# Editing a nanobody against an antibiotic biosynthesis monooxygenase

The target is an antibiotic biosynthesis monooxygenase from Dactylosporangium fulvum.

Target sequence: MNSGEGGTVPSHTVRVIVYLRAAAGGAAALREAYRATDWAGGKVPGMLGCELLRDAEREDGYCVLSEWETLDAFRAWQLGPEHTARPSALRPFQDRRVAPHYRVFEPDPGD

Starting nanobody, numbered sequentially rather than by an antibody scheme: EVQLVESGGGLVQAGGSLRLSCVASGITLEDYLMAWYRQPPGNERDWVATIRLEYTKYADSVKGRFTVSRDNAKNTLYLQMNSLEPEDTATYYCWDYEDDIWGQGTLVTVSS

Every structure and outcome here is a computed prediction, not a laboratory measurement.

## Step 1: leucine 33 to tyrosine, isoleucine 51 to serine

Given these edits, the model expects binding far weaker than in the template, the best design so far. The binder's Leu33, in CDR1, rests against target Gln78 and Leu79, while Ile51, in CDR2, only grazes Leu79. The variant has no reliable docked structure. Tyrosine may crowd the helix, or serine may weaken the nanobody's own packing.

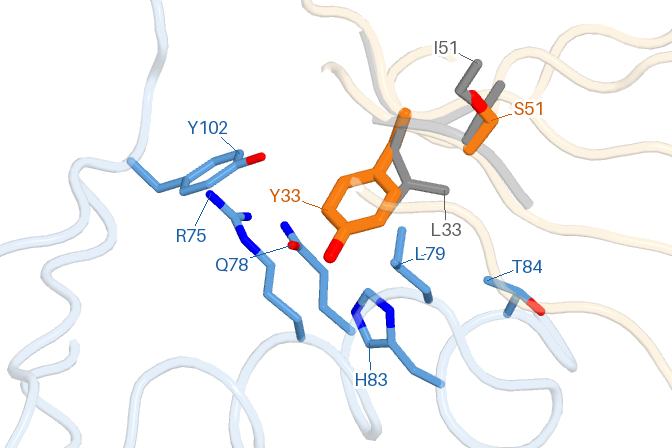
Leucine 33 to tyrosine and isoleucine 51 to serine, overlaid on the template's pose near target Gln78 and Leu79, with old side chains gray, new ones orange and target residues blue. These views use one predicted model apiece and draw its polar contacts as dashes; only those that persist from model to model count as bonds in the text.

## Step 2: glutamate 98 to serine

This CDR3 edit probably brings a large loss in predicted affinity. Glu98 only brushes target Arg91, Gln94, Arg96, His101 and Tyr102, yet with serine the model cannot place the binder confidently. Serine may be too short here, or the negative charge may help near the target's arginines.

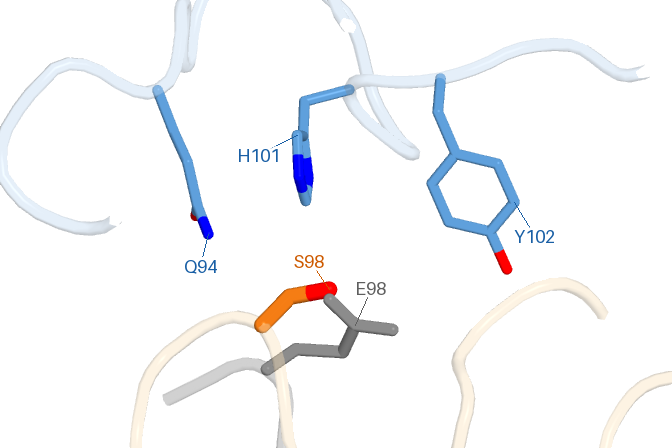
Glutamate 98 to serine, near target Gln94, His101 and Tyr102.

## Step 3: threonine 28 to isoleucine, arginine 52 to phenylalanine

In this variant, modelled binding is much weaker than in the template. Thr28, in CDR1, has no lasting target contact, but Arg52, in CDR2, lies against target Tyr102 and hydrogen-bonds to it. Phenylalanine cannot keep that bond, and its ring may fit poorly. With docking uncertain, neither edit can be singled out.

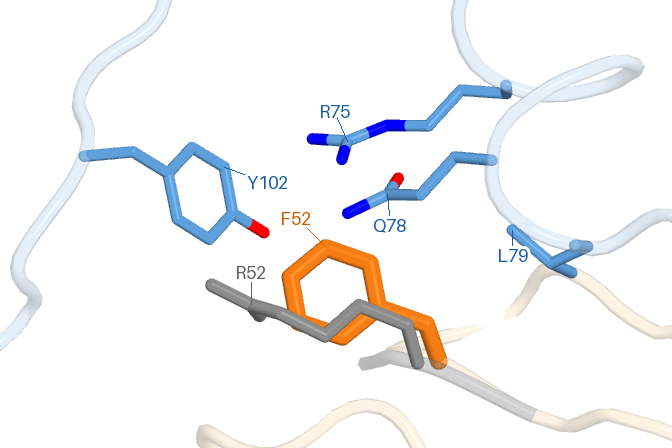
Arginine 52 to phenylalanine, near target Leu79 and Tyr102.

## Step 4: threonine 50 to serine, lysine 57 to aspartate, aspartate 100 to arginine

With these edits, the model expects greatly diminished binding. In CDR2, Thr50 and Lys57 hydrogen-bond to the backbone of target Leu79 and Ala76 respectively. In CDR3, Asp100 meets target Pro87 and Arg91. No dependable pose remains, perhaps because Asp57 cannot donate lysine's hydrogen bond and Arg100 repels Arg91.

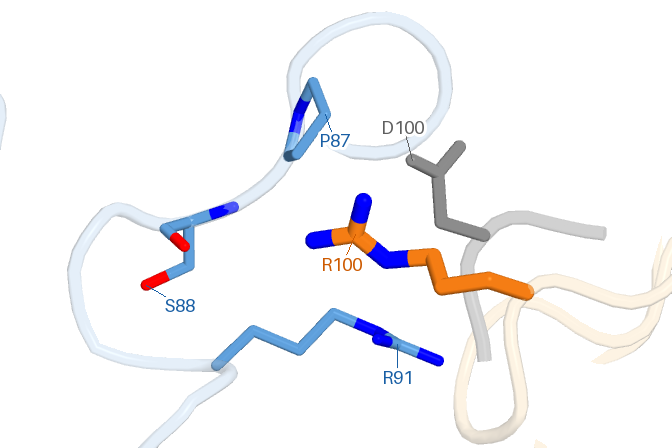
Aspartate 100 to arginine, near target Pro87, Ser88 and Arg91.

## Step 5: arginine 52 to tyrosine, aspartate 99 to asparagine

The prediction for this pair is a loss in affinity. Another ring replaces the binder's Arg52, and CDR3 gives up the charge behind Asp99's salt bridge with target Arg96. Either could explain why the model finds no convincing placement.

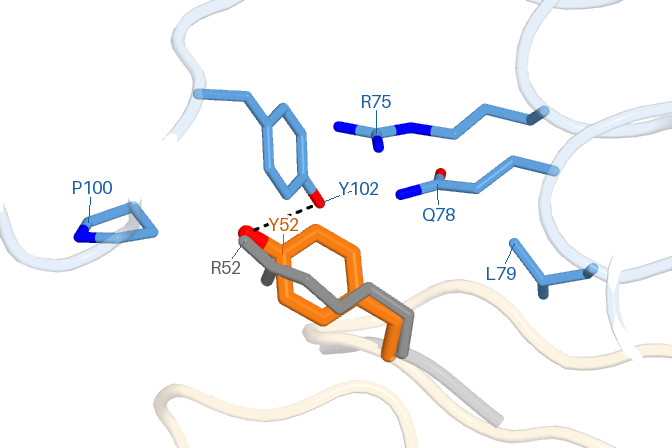
Arginine 52 to tyrosine, near target Leu79 and Tyr102.

## Step 6: lysine 57 to asparagine, aspartate 99 to glycine

This variant is predicted to bind more weakly than the template, and its docking is unresolved. Asparagine may be too short to reach target Ala76, Leu79 and Gly80 as Lys57 does. Glycine cannot form the salt bridge to target Arg96 and may loosen CDR3.

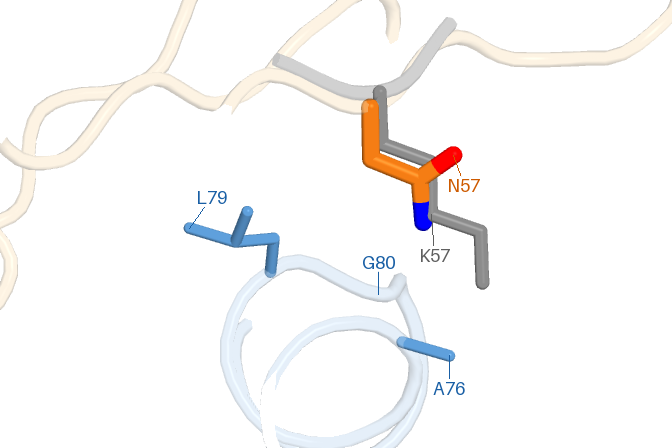
Lysine 57 to asparagine, near target Ala76, Leu79 and Gly80.

## Step 7: arginine 52 to valine, tyrosine 97 to arginine

Given these edits, the model expects improved binding, and the variant becomes the template. Val52 trades target Tyr102 for hydrophobic contact with Leu79, so the old hydrogen bond is dispensable here. In CDR3, Arg97 keeps tyrosine's hydrogen bond to target His83 and its packing on His83 and Thr84. It also reaches Ser88 and bonds to the backbone of His83 and Arg86, a role that suits a long hydrogen-bond donor.

Elsewhere, the binder's Asp31, Leu33 and Trp95 gain contacts, while Thr50 and Lys57 lose their bonds to the target backbone. The credit belongs to the pair.

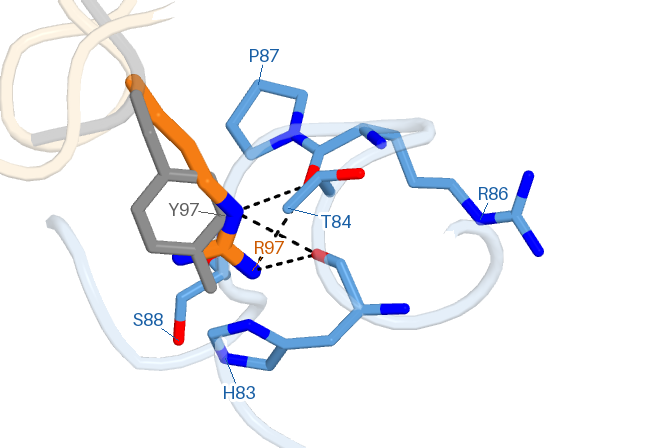
Tyrosine 97 to arginine, near target His83, Arg86 and Ser88.

## Step 8: tyrosine 55 to leucine, aspartate 100 to asparagine

The likely result is a steep fall in predicted affinity, with no trustworthy pose. Tyr55, in CDR2, covers target Arg75 and Leu79, and leucine offers that helix less surface. Asn100 also removes a negative charge beside target Arg91. Both could contribute.

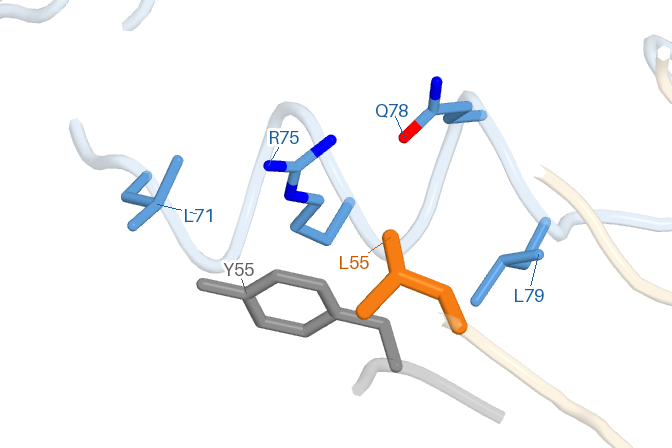
Tyrosine 55 to leucine, near target Arg75 and Leu79.

## Step 9: threonine 50 to serine, tyrosine 55 to methionine

Here modelled binding is weaker than in the template. Met55 still touches target Arg75 but lets go of Leu79. Ser50 and Lys57 recover hydrogen bonds to the target backbone, while Leu33 loses target Thr84 and Glu98 loses a hydrogen bond to target His101. The recovered bonds apparently do not make up for these losses.

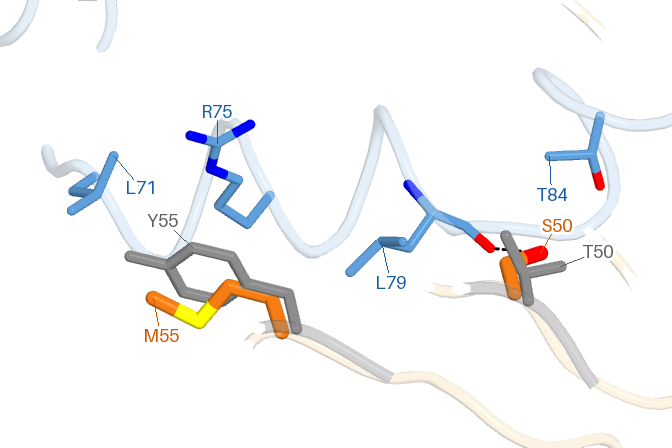
Threonine 50 to serine and tyrosine 55 to methionine, near target Arg75, Leu79 and Thr84.

## Step 10: leucine 33 to isoleucine, arginine 97 to tyrosine

With this pair, the model expects diminished binding. Ile33 keeps target Gln78 but loses Thr84. Tyr97 still bonds to target His83, and its own backbone bonds to Arg91, but it gives up Ser88 and the backbone bonds to His83 and Arg86. This supports a role for Arg97, although isoleucine may share the cost.

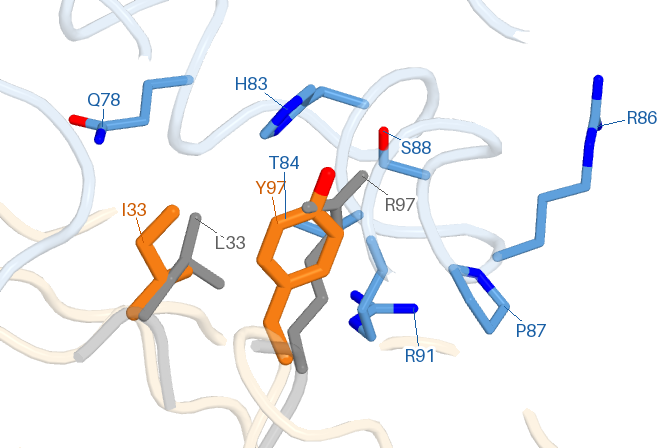
Leucine 33 to isoleucine and arginine 97 to tyrosine, near target Gln78, His83, Thr84 and Arg86.

## Step 11: tyrosine 55 to aspartate, lysine 57 to phenylalanine

These edits probably cause a large loss in predicted affinity. Both original CDR2 side chains lean on target Leu79, and the variant cannot be docked with confidence. A short, charged aspartate seems a poor cover for leucine, and phenylalanine may lack the flexibility to follow lysine's path.

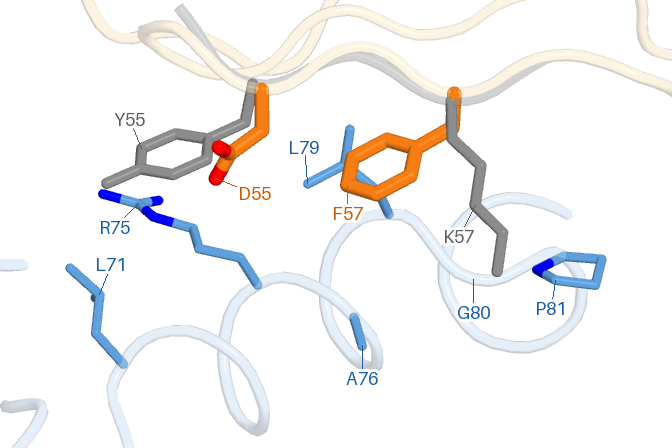
Tyrosine 55 to aspartate and lysine 57 to phenylalanine, overlaid on the template's pose near target Arg75, Ala76 and Leu79.

## Step 12: tyrosine 55 to tryptophan, glutamate 98 to phenylalanine

In this variant, predicted binding is stronger than in the template, which it replaces. Trp55 retains target Arg75 and Leu79 and extends along the helix to Leu71 and Asp72. Phe98 loses glutamate's hydrogen bond to target His101 but lies against Pro100, His101 and Tyr102, while its backbone bonds to Gln94.

Broad rings plausibly suit both patches, though their contributions are not separated. Position 98 evidently needs no negative charge, which makes serine's small size the likelier problem in step 2.

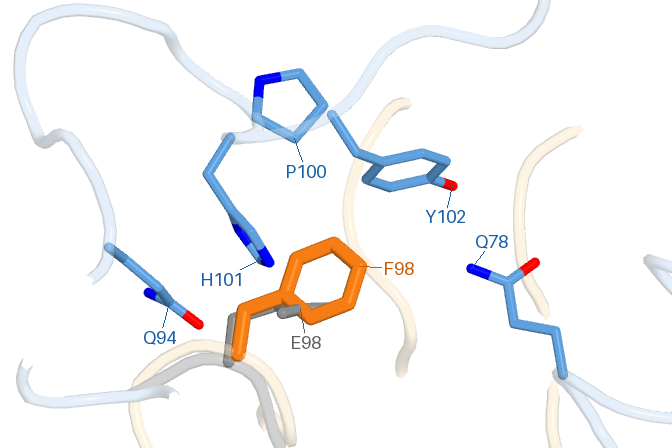
Glutamate 98 to phenylalanine, near target Gln94, Pro100, His101 and Tyr102.

## Step 13: isoleucine 51 to proline, tryptophan 55 to glutamine, arginine 97 to lysine

Given these edits, the model expects far poorer binding and offers no secure pose. Ile51 has no stable target contact, but proline could distort CDR2. Gln55 removes the ring covering the target helix. Lys97 keeps the charge but lacks the branched tip arginine uses for hydrogen bonding around target His83 and Arg86. Any of these could matter.

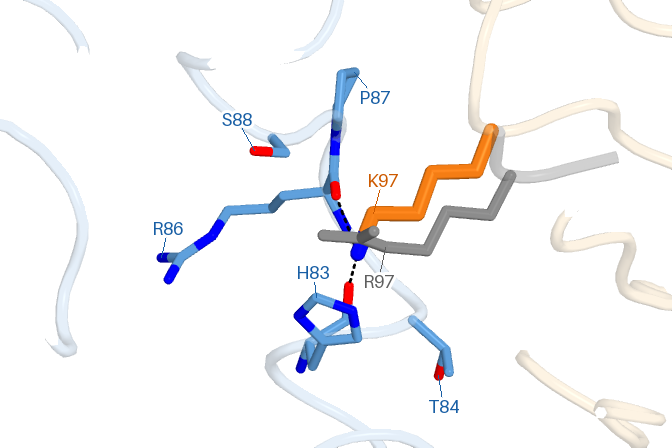
Arginine 97 to lysine, near target His83, Arg86 and Ser88.

## Step 14: leucine 33 to phenylalanine

The prediction for this single edit is reduced affinity. Phe33 keeps target Gln78 and Thr84 and adds His83, and the binder's framework Trp47 now reaches Thr84. These extra contacts do not explain the decline, though the ring may be a strained fit.

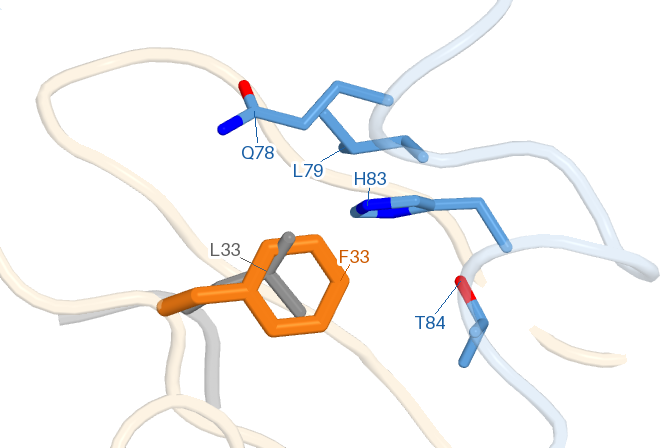
Leucine 33 to phenylalanine, near target Gln78, His83 and Thr84.

## Step 15: valine 52 to glutamate, arginine 97 to valine

This variant's modelled binding is much weaker than the template's, and its placement is uncertain. Glu52 puts a charge where valine meets hydrophobic target Leu79. Val97 has neither the reach nor the donor groups for arginine's bonds to target His83 and Arg86. Either mismatch could be responsible.

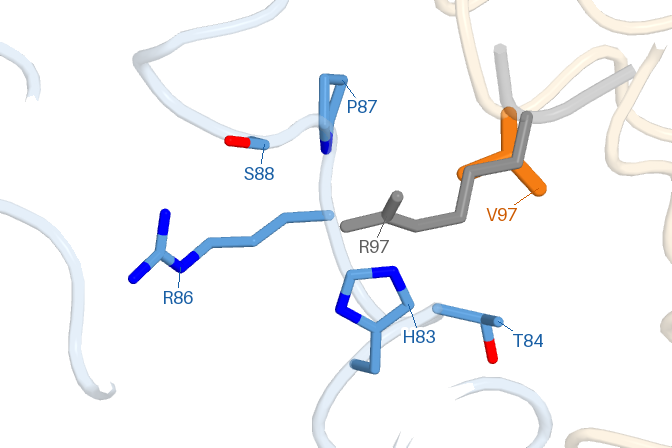
Arginine 97 to valine, near target His83, Arg86 and Ser88.

## Step 16: tryptophan 95 to tyrosine

With this CDR3 edit, the model expects improved binding, and the variant becomes the template. Trp95 presses on target Arg86 and Pro87, whereas Tyr95 only skims them and Thr84. Meanwhile, the binder's framework Tyr37 gains a hydrogen bond to Thr84, and Thr50 meets Thr84 and bonds to the backbone of target Leu79. The smaller ring may let its neighbors settle closer.

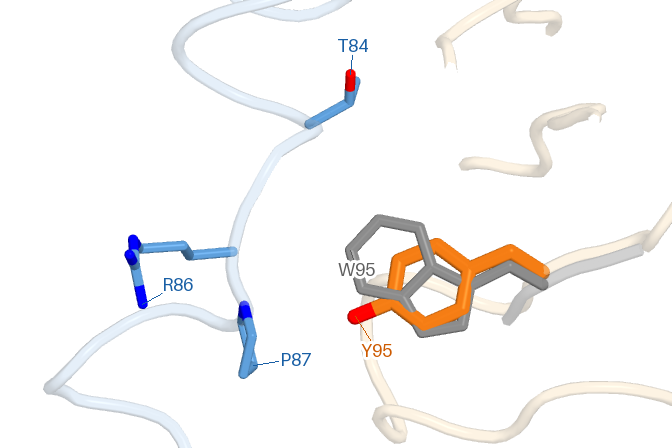
Tryptophan 95 to tyrosine, near target Thr84, Arg86 and Pro87.

## Step 17: aspartate 31 to glutamate, tyrosine 32 to histidine, methionine 34 to isoleucine

These CDR1 edits probably bring a gain in predicted affinity, and they are carried forward. Asp31 touches target Pro100, Tyr32 grazes target Ala99 and Pro100, and Met34 has no regular contact. None of the replacements touches the target consistently, and the binder's Asp100 loses target Arg91. The contacts leave this gain unexplained.

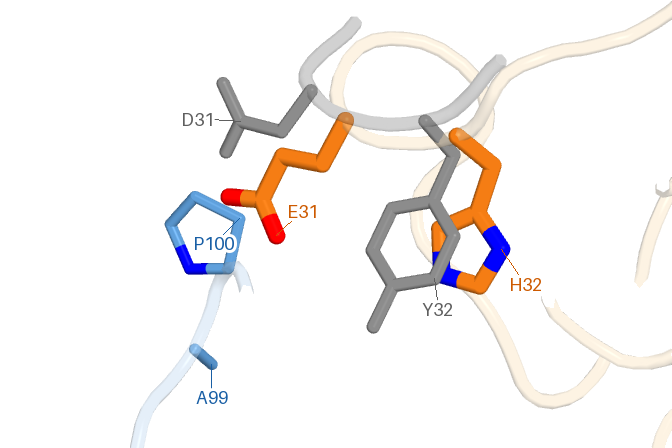
Aspartate 31 to glutamate and tyrosine 32 to histidine, near target Ala99 and Pro100.

## Step 18: leucine 53 to isoleucine, phenylalanine 98 to lysine

Here predicted binding is far weaker than in the template, with no reliable docking. Leu53, in CDR2, makes only glancing contact with target Arg75. Lys98 removes the ring lying on target His101 and Tyr102 and brings a positive charge near Arg96. That seems the likelier cause, although it is not tested alone.

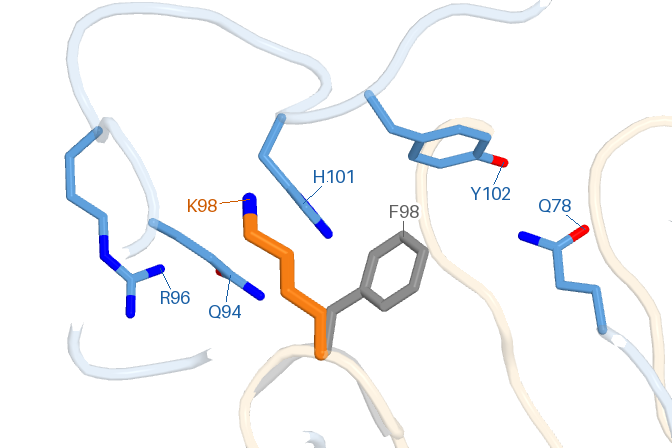
Phenylalanine 98 to lysine, overlaid on the template's pose near target Arg96, His101 and Tyr102.

## The resulting design

The best design is the template from step 17, which combines the edits of steps 7, 12, 16 and 17. It has a confidently modelled interface and is predicted to bind far better than the starting nanobody.

Final sequence: EVQLVESGGGLVQAGGSLRLSCVASGITLEEHLIAWYRQPPGNERDWVATIVLEWTKYADSVKGRFTVSRDNAKNTLYLQMNSLEPEDTATYYCYDRFDDIWGQGTLVTVSS

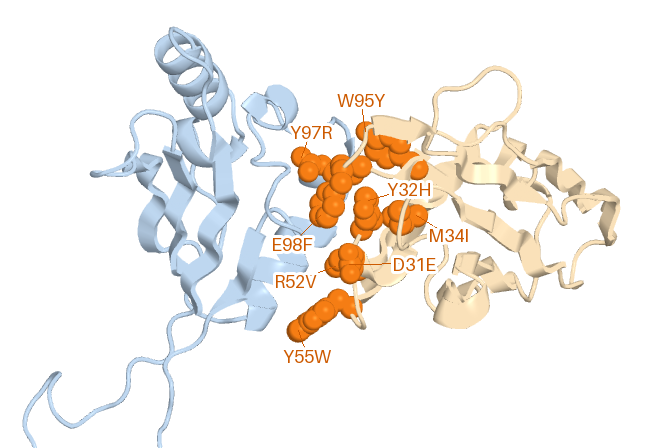
The whole final complex, with the target pale blue, the binder pale orange and side chains that differ from the start shown as orange spheres.

## What this target asks of a binder

Along the target helix from Leu71 to Leu79, the predictions favor a broad aromatic at binder position 55, a compact hydrophobe at 52 and leucine at 33. Thr50 and Lys57 add hydrogen bonds to the helix backbone.

From target Pro81 to Ser88, they favor a long hydrogen-bond donor, Arg97, with Tyr37 bonding to Thr84, Trp47 resting on Pro81 and Asp100 on Pro87. Tyrosine is preferred to tryptophan at binder position 95. Against target His101 and Tyr102, they favor a ring at binder position 98.

Single edits argue against serine at binder position 98 and phenylalanine at 33. Combined edits argue, less firmly, against rings or glutamate at 52, non-aromatic residues at 55, lysine at 98, and replacing Lys57, Arg97, Asp99 or Asp100. Added bulk is favored only where there appears to be room, since more contact does not always mean stronger predicted binding.